The binder in these trials, a nanobody, covers a largely helical surface and the adjoining loops of a DUF2293 domain-containing protein from an unclassified Bartonella. Every structure, and every verdict on whether binding rises, falls or holds, comes from computation rather than measurement.

Target sequence: MTTKRNETHSKILTKLFPAIPFIDAEAIKEAVTAKHLRKFPPSIAIWLAAIAYIRHSYTDYDQLRDDGYDRDSALHFVRDSINETLTIWRSSRYLEDDEEQQLI

Starting nanobody: QVQLQESGGGLVQAGGSLRLSCAASGRTDSIYAMGWFRQAPGKEREFVAAVDLNVYYRYNADSVKGRFTISRDNAKNTVSLQMNSLKPEDTAVYYCAAFVYDRDTGEEYDYWGQGTQVTVSS

Modelled complex:
Amino acid sequence: MTTKRNETHSKILTKLFPAIPFIDAEAIKEAVTAKHLRKFPPSIAIWLAAIAYIRHSYTDYDQLRDDGYDRDSALHFVRDSINETLTIWRSSRYLEDDEEQQLI
Amino acid sequence: QVQLQESGGGLVQAGGSLRLSCAASGRTDSIYAMGWFRQAPGKEREFVAAVDLNVYYRYNADSVKGRFTISRDNAKNTVSLQMNSLKPEDTAVYYCAAFVYDRDTGEEYDYWGQGTQVTVSS
Repeated sequence: MTTKRNETHSKILTKLFPAIPFIDAEAIKEAVTAKHLRKFPPSIAIWLAAIAYIRHSYTDYDQLRDDGYDRDSALHFVRDSINETLTIWRSSRYLEDDEEQQLI
Repeated sequence: QVQLQESGGGLVQAGGSLRLSCAASGRTDSIYAMGWFRQAPGKEREFVAAVDLNVYYRYNADSVKGRFTISRDNAKNTVSLQMNSLKPEDTAVYYCAAFVYDRDTGEEYDYWGQGTQVTVSS
């Protein structure tokens, strides 16, 4: 763990989510220090951590999975809720439509 | 616990295309992301593209943006990398990776394929 990488995470997070509440920002900055995220470029690590945090904290995703919905179905049901939180945070990025997510 | 089988590498002329595939087997329901990394001789392994399996979001390294597309087959735990407009600097061994987080133990695991050579001639 380095101070330079932590400063990079903070800069990226503020740029991505200009209106993110302080408590949510601190939680994501802690989550992004996980060992498994260090393999990714910092901007991708922040995005992965942020989406996981929103999914856990601001949607019914975990309950849907506990109820037996598979990953694809649970994501389908909560996509709008994730994007609503991203809108509140004034995010520059959103979960994309089907064309950009490319169905195979 | 997770096995990865890569295919699709080879030799291609600059401007050409290749499609890599990676099939995951074993305990695949705990994989949260899959992706591709590459390593050219004398360089460190670098990120190429990934898909987040919990929200179906795709990521590309800046160096391949617009040229490479990662995709997921919903029925097979397979990810593919479509590589278009290939350049000699894309020459590398390409590795598939799967990333697992075990919520019960807190343990993190990454699984890697053996790699497939992509060579782009000018």

Residues are numbered sequentially along each chain, not by an antibody scheme. Mutations are always in the binder, and each trial is built on and compared with the template, the best design so far.

The starting nanobody cannot be placed reliably on the target, so its CDR3 residue E108 has no defined partner. Could E108Y weaken the interaction? Unlikely; it is predicted to strengthen it. Y108 rests against target H36, probably because a ring offers the histidine a broad face that glutamate lacks. This design becomes the template.

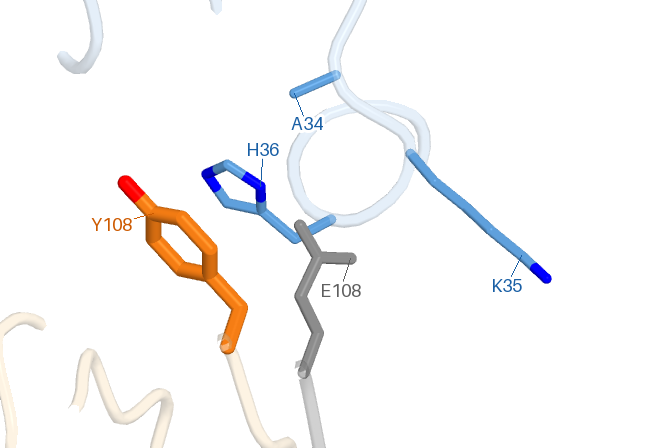
E108Y near target K35 and H36, with the old side chain gray, the new one orange and target residues blue. Only one of the repeated predictions is pictured each time, with dashes for its possible hydrogen bonds; the text goes by what most predictions agree on, which may be fewer bonds.

In CDR2, Y56 lies against target D98 and Q101, and Y57 against W47 and R93; in CDR3, D110 forms a salt bridge with target K39. Good or bad for binding: Y56G, Y57Q and D110E? Neither, by prediction, so the template stays. G56 and Q57 only graze the target, and binder F99 leaves K39, but E110 keeps the salt bridge and adds packing there. The two tyrosines seem dispensable in this pose.

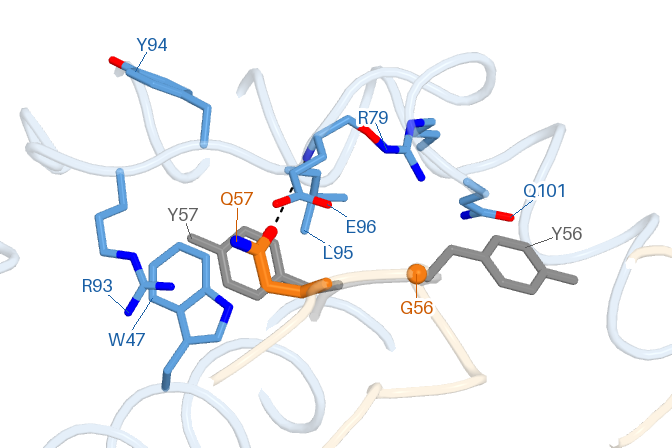
Y56G and Y57Q near target W47, R93, E96 and Q101.

Binder D52 touches target L48, while R58 lies against target E100 and pairs with its charge. If D52G and R58Y went in, would the complex be more or less stable? Far less stable, in the model, and no reliable pose remains. The lost charge pair or a loop loosened by glycine could be responsible.

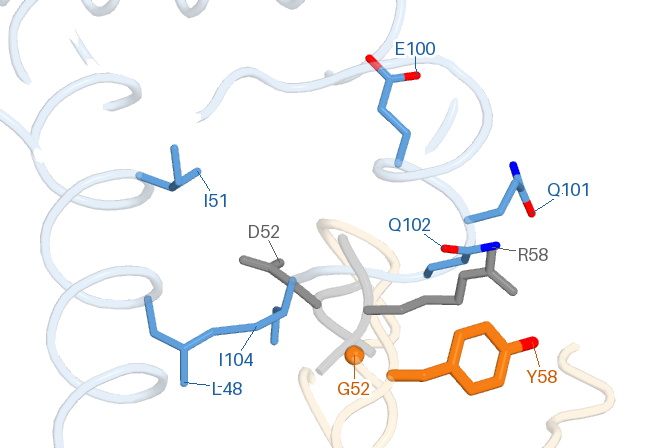
D52G and R58Y near target L48, I51 and E100.

Do Y56T, Y57Q and D110W, again replacing the tyrosines by target Q101 and W47 and the partner of K39, improve complementarity? No, predicted binding worsens. The pose shifts, and T56 and Q57 make only glancing contact. W110 meets target H36, L37 and F40, with a backbone hydrogen bond to H36, but these gains apparently cannot repay the lost salt bridge and the loss of binder V55 and F99 packing.

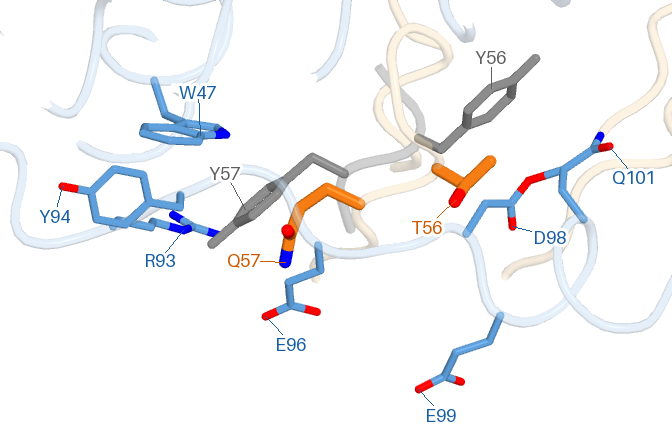
Y56T and Y57Q near target W47, E96 and D98.

In CDR1, D29 forms a salt bridge with target R65, as D110 does with K39. Do D29M and D110W leave affinity intact? No, computed affinity drops sharply, and the binder has no settled position. Removing two charge pairs at once is a plausible cause.

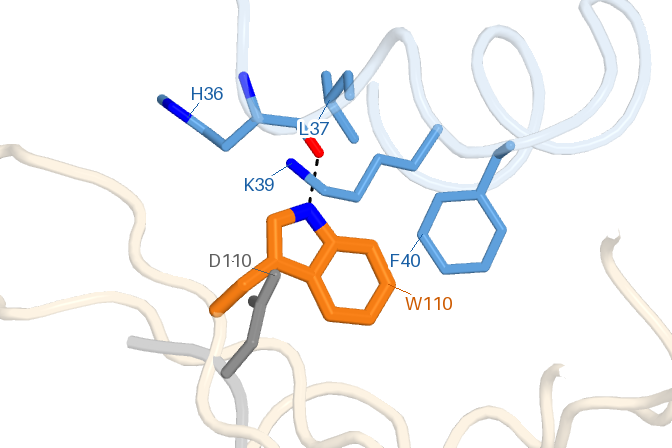
D110W near target H36, K39 and F40.

Binder D52 sits against target L48, and Y108 against H36. Could D52E and Y108F weaken the interaction? Unlikely; it is predicted to stay similar, and the template is retained. Both replacements keep their partners, and binder R58 gains a hydrogen bond to the backbone of target Q101. The ring at 108 seems to matter more than its hydroxyl.

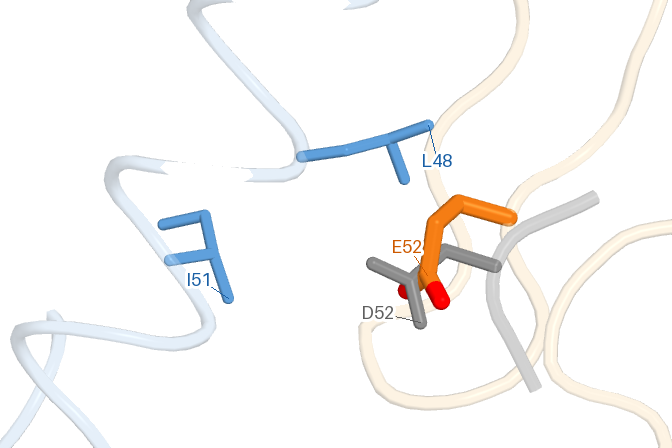
D52E near target L48 and I51.

Y59 of CDR2 nestles against target I44 and W47 and hydrogen-bonds to W47. Good or bad for binding: Y59R? Bad, according to the prediction. R59 still reaches I44 but loses W47 and brings its positive charge close to target R93. This lone mutation suggests that the patch prefers a neutral ring able to hydrogen-bond.

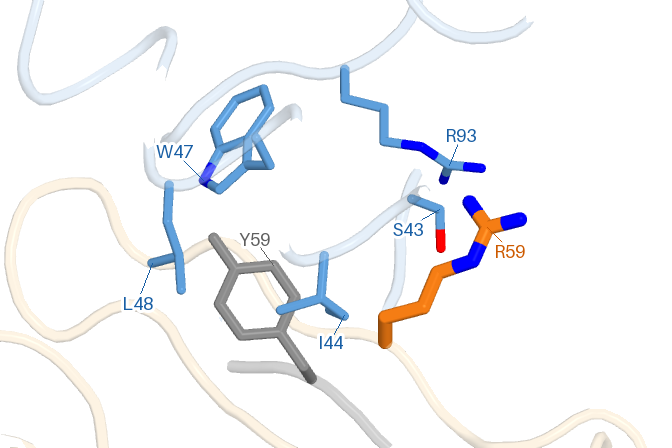
Y59R near target I44, W47 and R93.

Binder V55 fits against target I51 and L95, and Y108 against H36. With V55M and Y108T, would the complex be more or less stable? It is expected to be less stable, and its arrangement becomes uncertain. Methionine may be too long for the valine's niche, or threonine too small to cover the histidine.

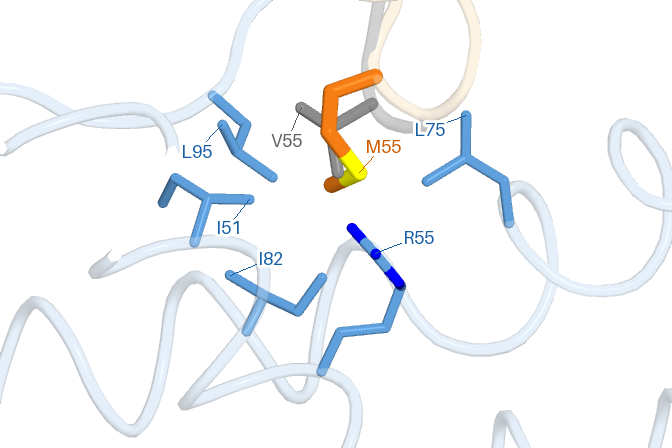
V55M near target I51, L75 and L95.

Does D110W alone, replacing the salt-bridge partner of target K39, improve complementarity? No, modelled binding worsens, and no dependable pose emerges. Tryptophan cannot pair with the lysine's charge as aspartate and glutamate do, so this mutation probably contributed to both earlier setbacks that included it.

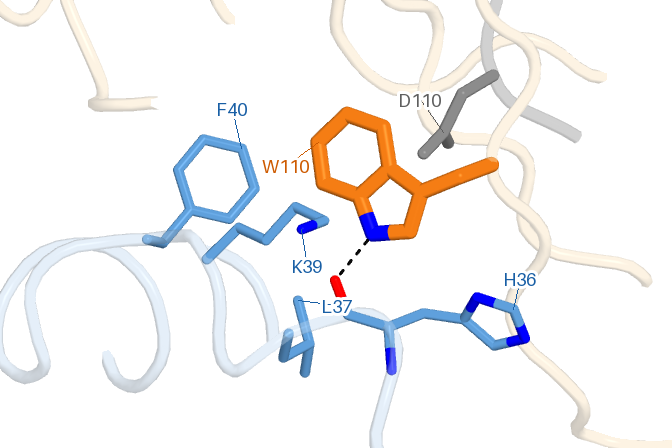
D110W near target H36, L37, K39 and F40.

Binder Y56 contacts target D98 and Q101, and Y59 contacts I44 and W47. Do Y56F and Y59K leave affinity intact? No, predicted affinity falls steeply, leaving the pose unresolved. Lysine may repeat the trouble arginine had at 59, though a share for Y56F cannot be excluded.

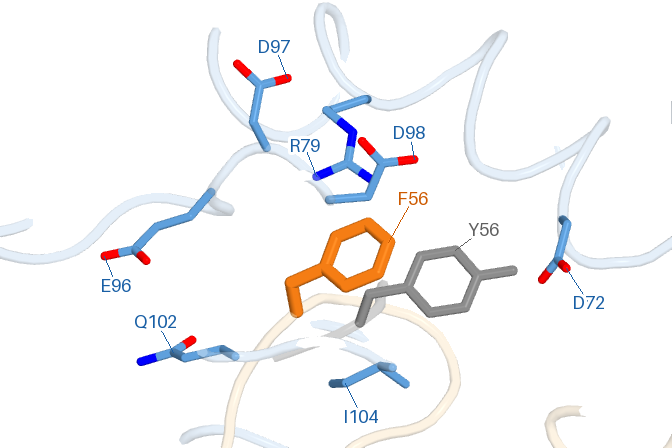
Y56F near target D72, R79 and D98.

Binder D52 touches target L48, Y56 touches D98 and Q101, and Y57 touches W47 and R93. Could D52N, Y56F and Y57F weaken the interaction? Yes, the model has it much weaker, with no trustworthy placement. The contacts do not explain so large an effect from losing a charge and two hydroxyls, especially as both tyrosines were replaced earlier at no evident cost.

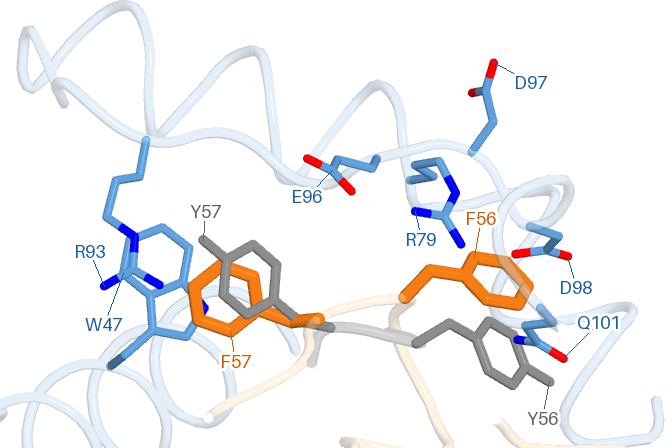
Y56F and Y57F near target W47, R93 and D98, with the variant laid onto the template's pose.

In CDR3, V100 has no steady partner, Y108 covers target H36, and D110 pairs with K39. Good or bad for binding: V100G, Y108E and D110E? Bad, as computed, and the binder no longer docks convincingly. D110E was tolerated before, so suspicion falls on undoing the first trial's gain at 108, or on the flexibility glycine adds.

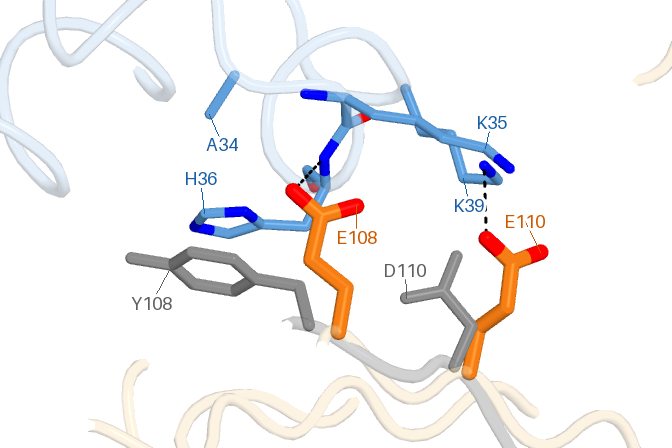
Y108E and D110E near target H36 and K39.

Binder Y32 brushes target H36, F99 leans on K39 and F40, and R103 touches R65 while forming a salt bridge with D66. Would Y32H, F99G and R103Y make the complex more or less stable? Much less stable, by prediction, with no clear pose. Losing the phenylalanine ring and the charge pair probably strips CDR3 of two holds, though neither loss is tested alone.

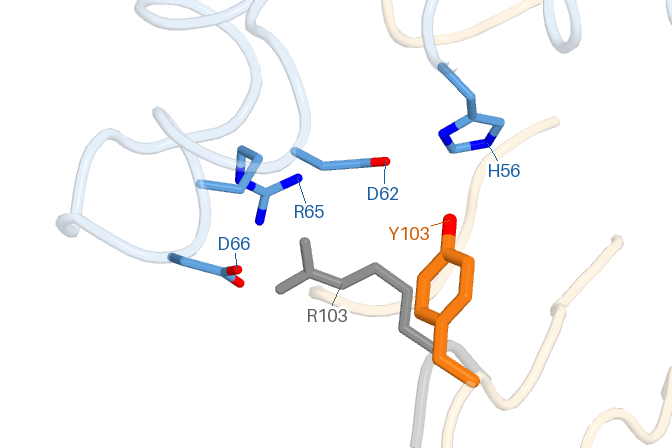
R103Y near target D62, R65 and D66, with the variant laid onto the template's pose.

A33 of CDR1 makes no lasting contact, and N54 of CDR2 lies against target L75. Do A33I and N54D improve complementarity? Yes, predicted binding improves greatly. In a shifted pose, I33 reaches target F40 and L48, and D54 forms salt bridges with target R55 and R71. Added hydrophobic bulk and a well-matched charge apparently outweigh the losses, which include binder D29's bridge to R65. Both mutations enter the template, and the credit cannot be divided.

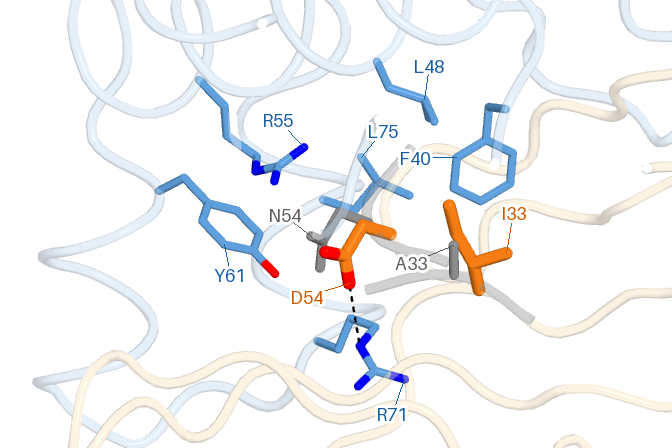
A33I and N54D near target F40, L48, R55 and R71.

In this new pose, binder Y32 skims target H36 and R71, Y56 hydrogen-bonds to D72, and Y57 lies against W47, L95, Q101 and L103; both CDR2 tyrosines also make backbone hydrogen bonds to Q101. Do Y32H, Y56R and Y57Q leave affinity intact? More than intact: computed affinity rises sharply. R56 forms salt bridges with target D72 and D98 and rests on L75. Q57 touches L95 and hydrogen-bonds to the E96 backbone, H32 stays marginal, and binder D54 gains a hydrogen bond to target Y61. The new charge pairs are an attractive explanation, though no mutation is isolated. All three join the template.

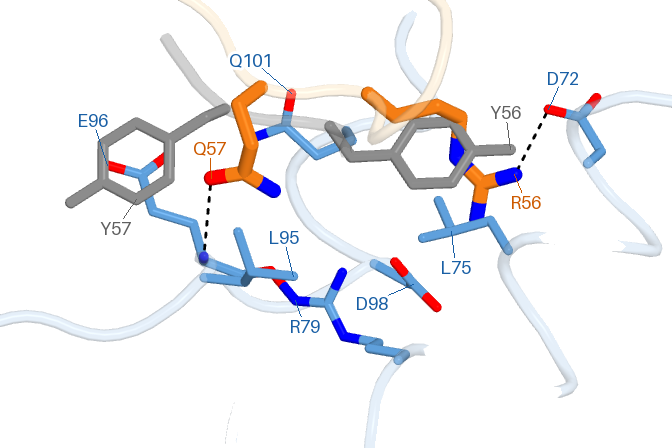
Y56R and Y57Q near target D72, L95, E96 and D98.

Binder R56 now bridges target D72 and D98, Y59 covers I44, W47 and L48, and Y108 covers H36. Could R56I, Y59M and Y108F weaken the interaction? Yes, it is predicted to weaken. I56 keeps only L75, M59 retains the packing but not the hydrogen bond to W47, and F108 still meets H36. Binder D54 also loses its hydrogen bond to Y61. Since Y108F was tolerated earlier, the polar contacts lost at 56 and 59 are the likelier cause.

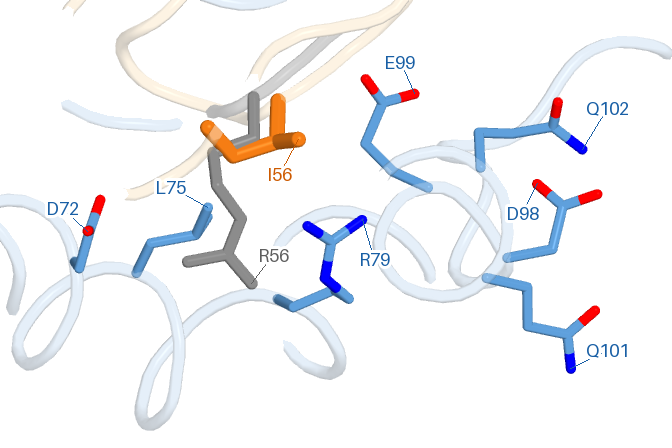
R56I near target D72, L75 and D98.

The best design carries Y32H, A33I, N54D, Y56R, Y57Q and E108Y. It has a confidently modelled interface and is predicted to bind far better than the start.

Final nanobody: QVQLQESGGGLVQAGGSLRLSCAASGRTDSIHIMGWFRQAPGKEREFVAAVDLDVRQRYNADSVKGRFTISRDNAKNTVSLQMNSLKPEDTAVYYCAAFVYDRDTGEYYDYWGQGTQVTVSS

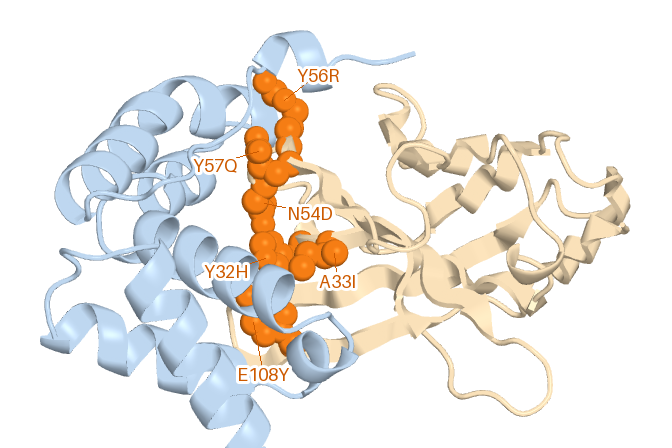
The final complex, with the target pale blue, the binder pale orange and side chains that differ from the start as orange spheres.

On this target, the predictions favor matched charges beside a hydrophobic patch. The binder does best with aspartate at 54 facing target R55, R65 and R71, arginine at 56 facing D72 and D98, arginine at 103 facing D66, and either acid at 110 facing K39. For packing, the models favor binder I33 against target L48, V55 against I51 and L75, F99 against H36, K39 and F40, and an aromatic ring at 108 against H36. Tyrosine at 59 supplies both packing and a hydrogen bond to target W47, and glutamine at 57 suits the E96 backbone. Many of these preferences rest on grouped mutations. The clearest things to avoid, each tested alone, are arginine at 59, near target R93, and tryptophan in place of the acid at 110.